# Design review of a minibinder against a rubrerythrin family protein

The target was a rubrerythrin family protein from Bacillota.

Target sequence: MKNAKRDITLNEKDSIEDMAQTERTLFYAFARALFKAERHETREMIWRGMERAARNVFFLEGLSDGAQRQ

Starting binder sequence: MSLKELDKYELKKAYRKSQKEFIIEIAKTMVEYEILFGDPDDEDYQILKELLIEVFGMSPEQIEALKEMVKDGDEEDMFDFLDKF

A model of the two together, with the target as the first chain:
Amino acid sequence: MKNAKRDITLNEKDSIEDMAQTERTLFYAFARALFKAERHETREMIWRGMERAARNVFFLEGLSDGAQRQ
Amino acid sequence: MSLKELDKYELKKAYRKSQKEFIIEIAKTMVEYEILFGDPDDEDYQILKELLIEVFGMSPEQIEALKEMVKDGDEEDMFDFLDKF
């Protein structure tokens, strides 16, 4: 069990890049789960999770280095 | 004023809230499966449980507590609970 990753501090300890890396990790975990899931409802939830993670990565990277999101 | 830094702080808060919303959605689906199928060895149920454990670092006890809050239907309690780990 790892509290550092679950430490929802409103401080500046978590960089935007750390948060983006977390979302990349979620994306790959969801992709592995999608490979195994059989029910449409489960698969749709996992698809939504993957889509959310991808959008969050784009959002967070846009905040951190100006990835031309203009 | 340092609106840019305040905006970044507020955006981090919103991001974290979005993560908690998704964790809650997973728990709601687990409760639905438990009610509908009544089989704790159901493969899709276990997939969702493993996501909460491996990706979000929840213990089995924390997952059960969240599921009970889902059954109560009080989302504010669920958010409060998720802030504690």

All structures, and every judgment that a change strengthened, weakened or preserved binding, were computed rather than measured.

1. The interface with the target after K49I and V55L was plausibly as stable as before. In the binder's second helix, position 49 made no lasting contact as either residue. Leu55 kept valine's contact with target Leu26 and also reached Ala29 and Phe30, but packing was lost elsewhere, including that of binder Leu51 on target Ala29. The larger side chain may simply have redistributed the packing, and neither replacement was kept.

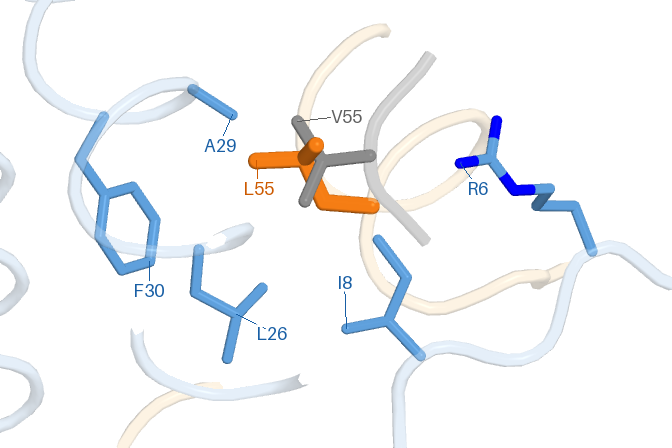
V55L, with the old side chain in gray, the new one in orange and target residues, including Leu26, Ala29 and Phe30, in blue. These views use one predicted model apiece and draw its polar contacts as dashes; the description keeps to bonds found in a majority of the models.

2. With F22T and E32D, the binder appeared in the prediction to bind just as tightly. In its first helix, Phe22 had rested against target Phe30, Gly49 and Arg52; threonine still touched Phe30 and hydrogen-bonded to Arg52. The shorter Asp32 no longer sat near the like charge of target Glu41. These polar changes may have offset the lost aromatic packing. The starting design was retained.

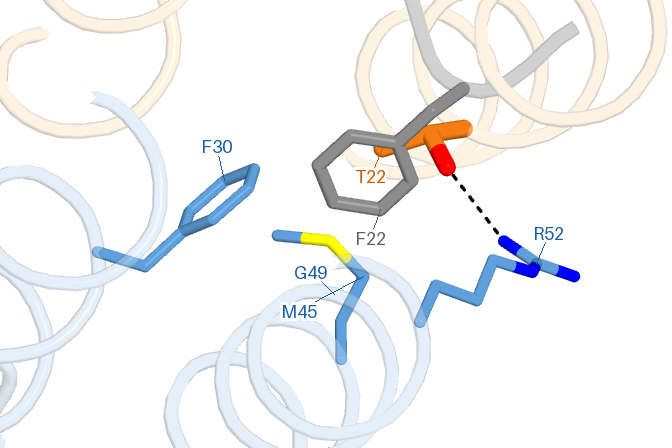
F22T beside target Phe30, Met45, Gly49 and Arg52.

3. Following D7S, the modelled complex was equally stable. Neither aspartate nor serine at this binder loop position engaged the target steadily, which probably explained why the charge was dispensable. Binder Phe56 picked up a contact with target Phe30, but the replacement was not adopted.

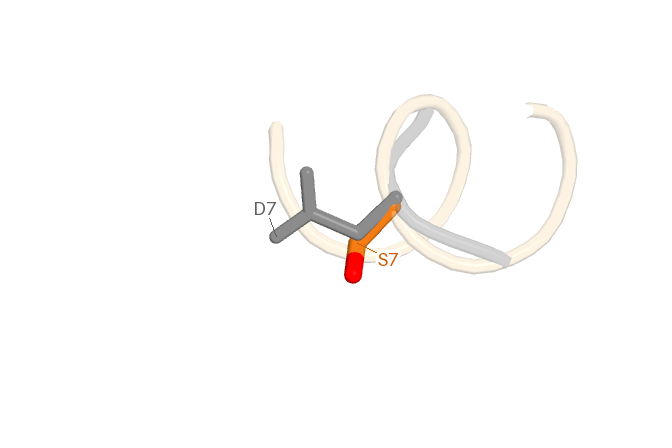
D7S, with the old binder laid onto the new pose and no target residue near enough to draw.

4. On this prediction, E25N and D44N would make binding weaker. Binder Glu25 had packed against target Met45 and formed a salt bridge with Arg48. Asp44, in the binder's second helix, had hydrogen-bonded to target Thr42 and the backbone of Glu38 and Arg39. The variant could not be placed reliably, so its contacts were unknown. Neutral amides could have weakened either site, and both acids were retained.

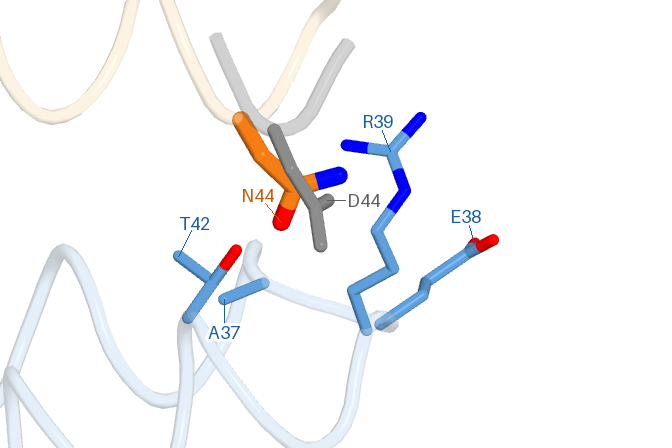
D44N beside target Ala37, Glu38, Arg39 and Thr42.

5. With E21W in place, the binder was expected to bind about the same. Glu21, in its first helix, had only grazed target Arg52, and tryptophan found no steady partner. The large ring apparently had no target surface to lie against, and it was not kept.

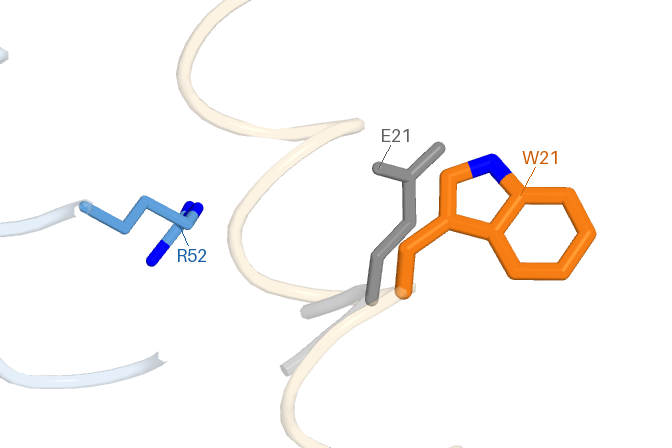
E21W beside target Arg52.

6. Per the model, Y33R probably lowered affinity for the target. Tyr33, in the binder's first helix, had leaned on target Arg39 and hydrogen-bonded to both the backbone and side chain of Thr42. Arginine still touched Arg39, but lost those bonds and brought two positive charges together. Either effect could have contributed, and tyrosine stayed.

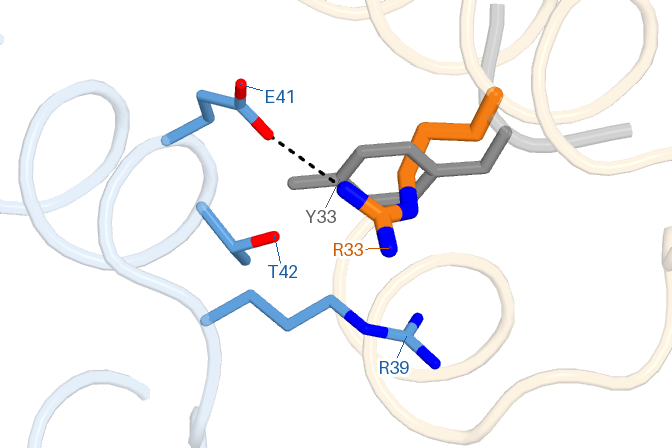
Y33R beside target Arg39, Glu41 and Thr42.

7. The computed interface after E21L was plausibly as stable as before. Leucine gave up glutamate's marginal contact with target Arg52 and made no other, again suggesting little use for a hydrophobic group here. Elsewhere, binder Asp44 gained a salt bridge to target Arg39, while binder Tyr15 lost touch with target Leu60. The starting design stood.

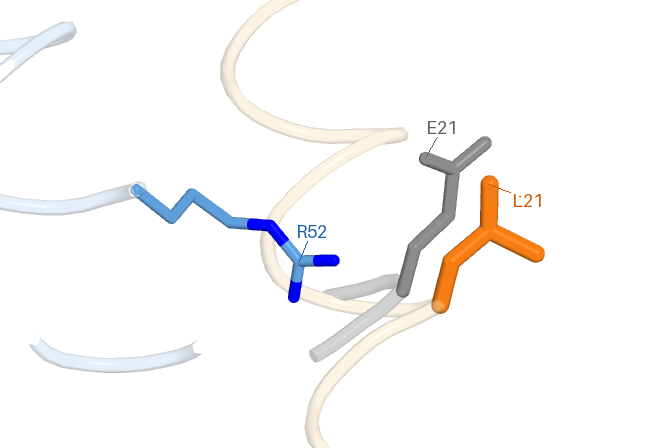
E21L beside target Arg52.

8. With Y15S and D42E, the modelled binder appeared to hold the target just as tightly. Tyr15, in its first helix, had packed against target Met19, Glu23, Asn56 and Leu60; serine preserved only the hydrogen bond to Glu23. In the binder's loop, Glu42 kept the salt bridge to target Arg39 and added packing against it. The pose shifted, and binder Glu50 paired with target Lys36. Either such gains compensated or the tyrosine ring had offered little net benefit. Neither replacement was carried forward.

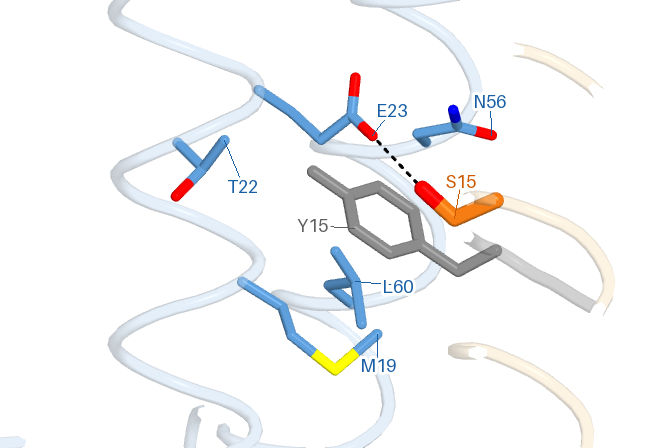
Y15S beside target Met19, Thr22, Glu23, Asn56 and Leu60.

9. Following I26L, the complex was predicted to be equally stable. Both residues at this first-helix position lay against target Met45, whose flexible, nonpolar side chain presumably accommodated two differently branched partners of the same size. Isoleucine was retained.

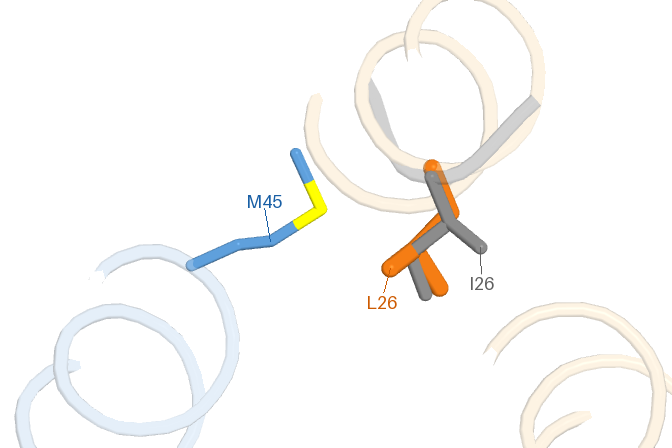
I26L beside target Met45.

10. On this prediction, E21D would leave binding much the same. Shortening the acid removed its glancing contact with target Arg52, and no other contact changed. Together with tryptophan and leucine, this suggested that binder position 21 contributed little to the interface. The starting sequence remained the best design so far.

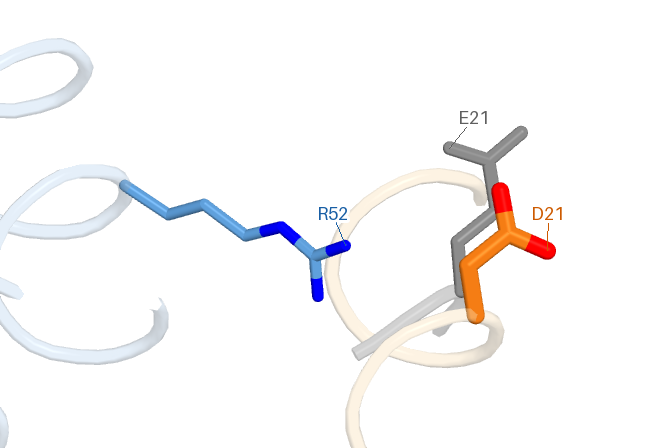
E21D beside target Arg52.

11. With K8I and S18Q in place, the binder was predicted to bind better. Both lay in its first helix. Lys8 had touched target Ile16, whereas isoleucine packed against both Glu12 and Ile16. Ser18 had scarcely reached target Arg52 and Asn56; the longer glutamine lay against the former and hydrogen-bonded to the latter. The pose shifted and some packing was lost, including that of binder Leu11 on target Leu63. Added nonpolar surface and longer polar reach may both have helped, but the round did not separate them. Both replacements were carried forward.

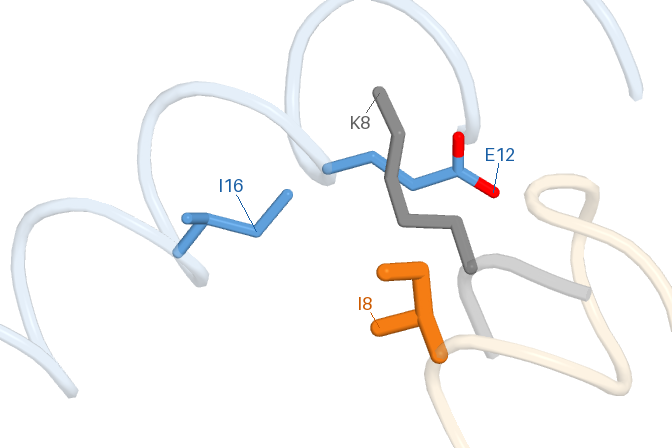
K8I beside target Glu12 and Ile16.

12. Per the model, I26F probably reduced affinity relative to the new best design so far. Phenylalanine kept the contact with target Met45 and added Phe30, but the pose moved. Binder Ile8 came away from target Glu12 and Ile16, and binder Phe22 from target Met45. Since leucine had been tolerated, the ring was likely too bulky for this site, and it was dropped.

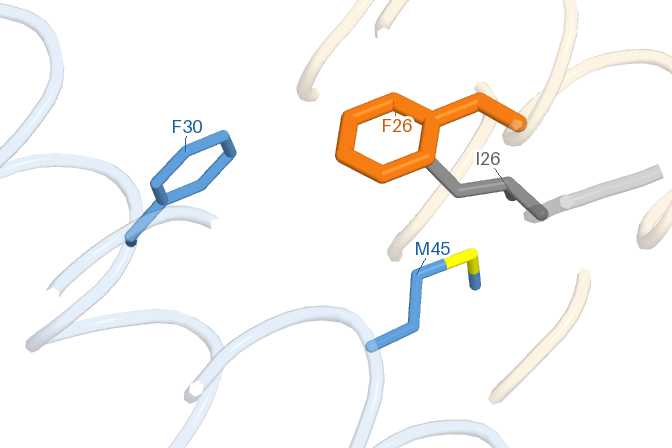
I26F beside target Phe30 and Met45.

13. The modelled interface after T29S and E32Q was plausibly less stable. In the binder's first helix, Ser29 still touched target Met45, and Gln32 removed the like-charge pairing with target Glu41. Binder Asp44 also gained a salt bridge to target Arg39, so the contacts did not explain the decline. Threonine's methyl group may have mattered, but neither replacement was tested alone, and neither was kept.

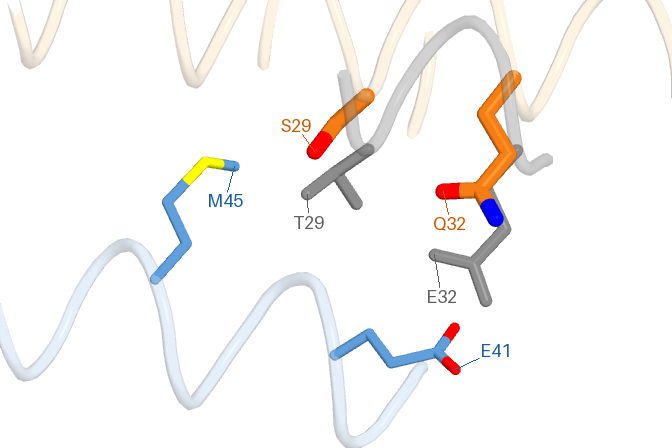
T29S and E32Q beside target Glu41 and Met45.

14. With I8A, the binder appeared in the model to bind less tightly. Alanine lost isoleucine's packing against target Glu12 and Ile16, with no other contact changing. This single replacement suggested that binder position 8 needed enough length to reach that helix, although it did not settle how much Gln18 had contributed in round 11. Isoleucine stayed.

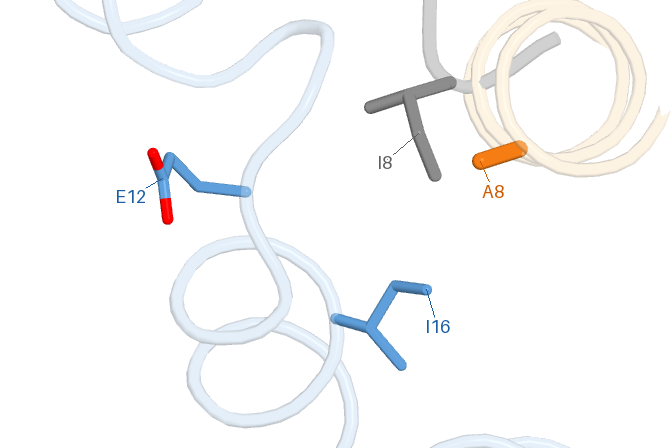
I8A beside target Glu12 and Ile16.

15. Following D44Y and L48M, the predicted complex was less stable. In the binder's second helix, Tyr44 packed against target Thr42 and Met45 but lost aspartate's hydrogen bonds to Thr42 and the Glu38 and Arg39 backbone. Binder Met48 only brushed target Phe30, whereas leucine had sat against Thr42 and Met45. The pose shifted, and binder Phe22 lost part of its packing. A ring was probably a poor substitute for a compact hydrogen-bond acceptor, though methionine may have shared the blame. Both were discarded.

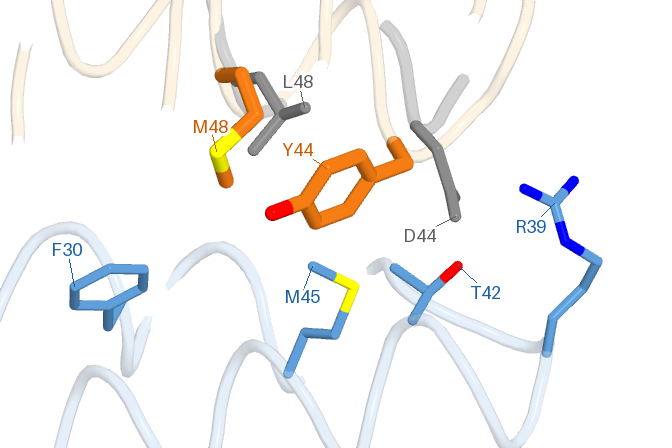
D44Y and L48M, with the old binder laid onto the new pose, beside target Phe30, Arg39, Thr42 and Met45.

16. On this prediction, Y15L would make binding much stronger. In the best design so far, Tyr15 had packed against only target Met19 and Glu23, without its original hydrogen bond. Leucine kept Met19, left Glu23 and reached Asn56 and Leu60. Binder Leu11 also met target Leu60, and binder Phe22 regained target Arg52. A compact hydrophobic residue seemed to suit the patch around Met19 and Leu60, where tyrosine may have been too bulky and serine too small and polar to offer an advantage. The replacement was carried forward.

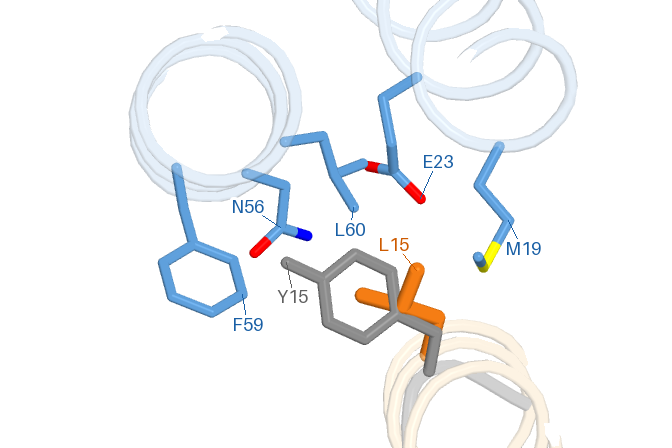
Y15L beside target Met19, Glu23, Asn56, Phe59 and Leu60.

17. With I26F and F37N in place, the binder was expected to bind worse. As in round 12, Phe26 added target Phe30 to its Met45 contact while binder Phe22 lost Met45. Late in the binder's first helix, Asn37 hardly reached target Arg39, against which phenylalanine had packed. The earlier result made crowding at position 26 a likely contributor and left the cost of F37N uncertain. Neither was kept.

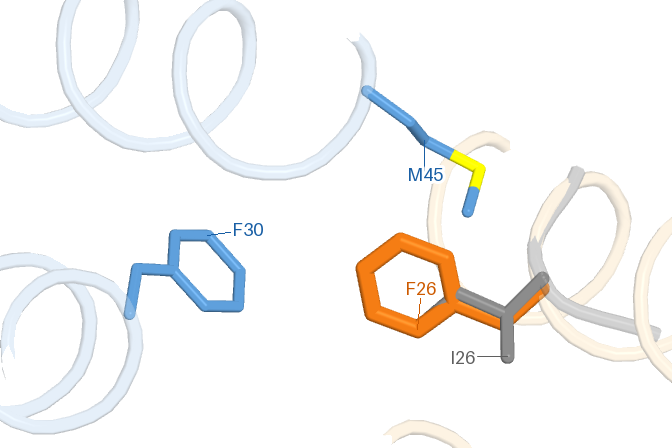
I26F with target Phe30 and Met45.

18. Per the model, L48Y probably lowered affinity sharply. Tyrosine preserved leucine's packing against target Thr42 and Met45 and even added a hydrogen bond to Thr42. However, binder Thr29 lost target Met45, and binder Leu11 lost target Leu60. The contacts only partly explained so large a decline; a bigger, more polar side chain may have disturbed how the helices sat on the target. Leucine was retained.

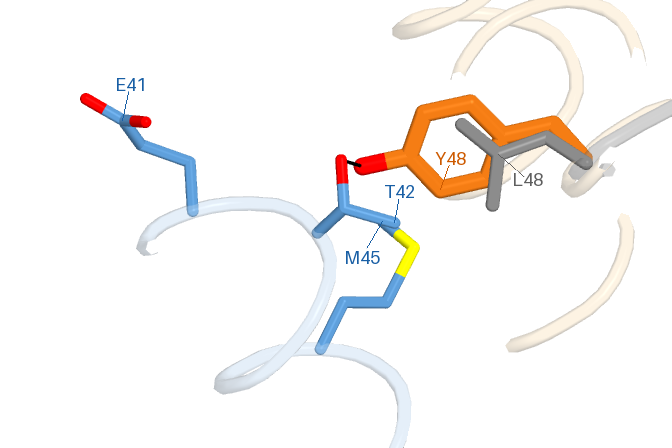
L48Y beside target Glu41, Thr42 and Met45.

19. The computed interface after D7S, now tried with Ile8, Leu15 and Gln18 in the binder, was plausibly as stable as before. As in round 3, this loop position had no steady target partner in either form, and the replacement was not kept.

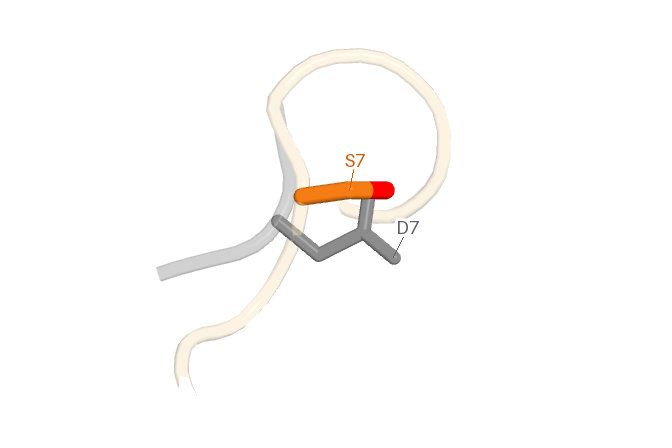
D7S, with no target residue near enough to draw.

The best design overall came from round 16 and carried K8I, Y15L and S18Q. It was predicted to bind far better than the starting design, and its interface was modelled with confidence.

Final binder sequence: MSLKELDIYELKKALRKQQKEFIIEIAKTMVEYEILFGDPDDEDYQILKELLIEVFGMSPEQIEALKEMVKDGDEEDMFDFLDKF

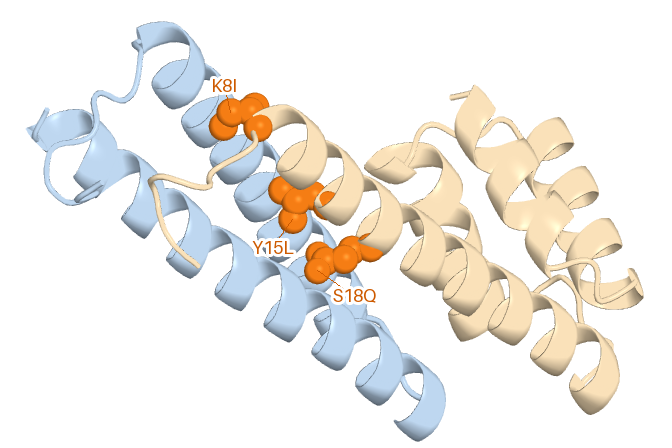
The whole final complex, with the target in pale blue, the binder in pale orange and side chains that differ from the start as orange spheres.

The predictions favored aliphatic side chains early in the binder's first helix: Ile8 against target Glu12 and Ile16, and Leu15, alongside Leu11, against target Met19 and Leu60. Leucine at position 15 gave the clearest single gain. Binder Gln18 supplied a hydrogen bond to target Asn56, although its benefit was never isolated. Binder Phe22, Ile26, Thr29 and Leu48 surrounded target Met45, where fit seemed to matter more than added contacts. Isoleucine or leucine suited position 26, and leucine suited position 48.

The favored design also kept its polar anchors: Tyr33 and Asp44 hydrogen-bonded to target Thr42, Asp44 held the backbone of target Glu38 and Arg39, and binder Glu25 and Asp42 paired with target Arg48 and Arg39, respectively. The predictions argued against phenylalanine at binder position 26, tyrosine at 48, arginine at 33 and alanine at 8. On the weaker evidence of paired replacements, they also discouraged removing the acids at 25 and 44 or combining T29S with E32Q. Binder positions 7 and 21 tolerated every replacement tried but offered no predicted gain.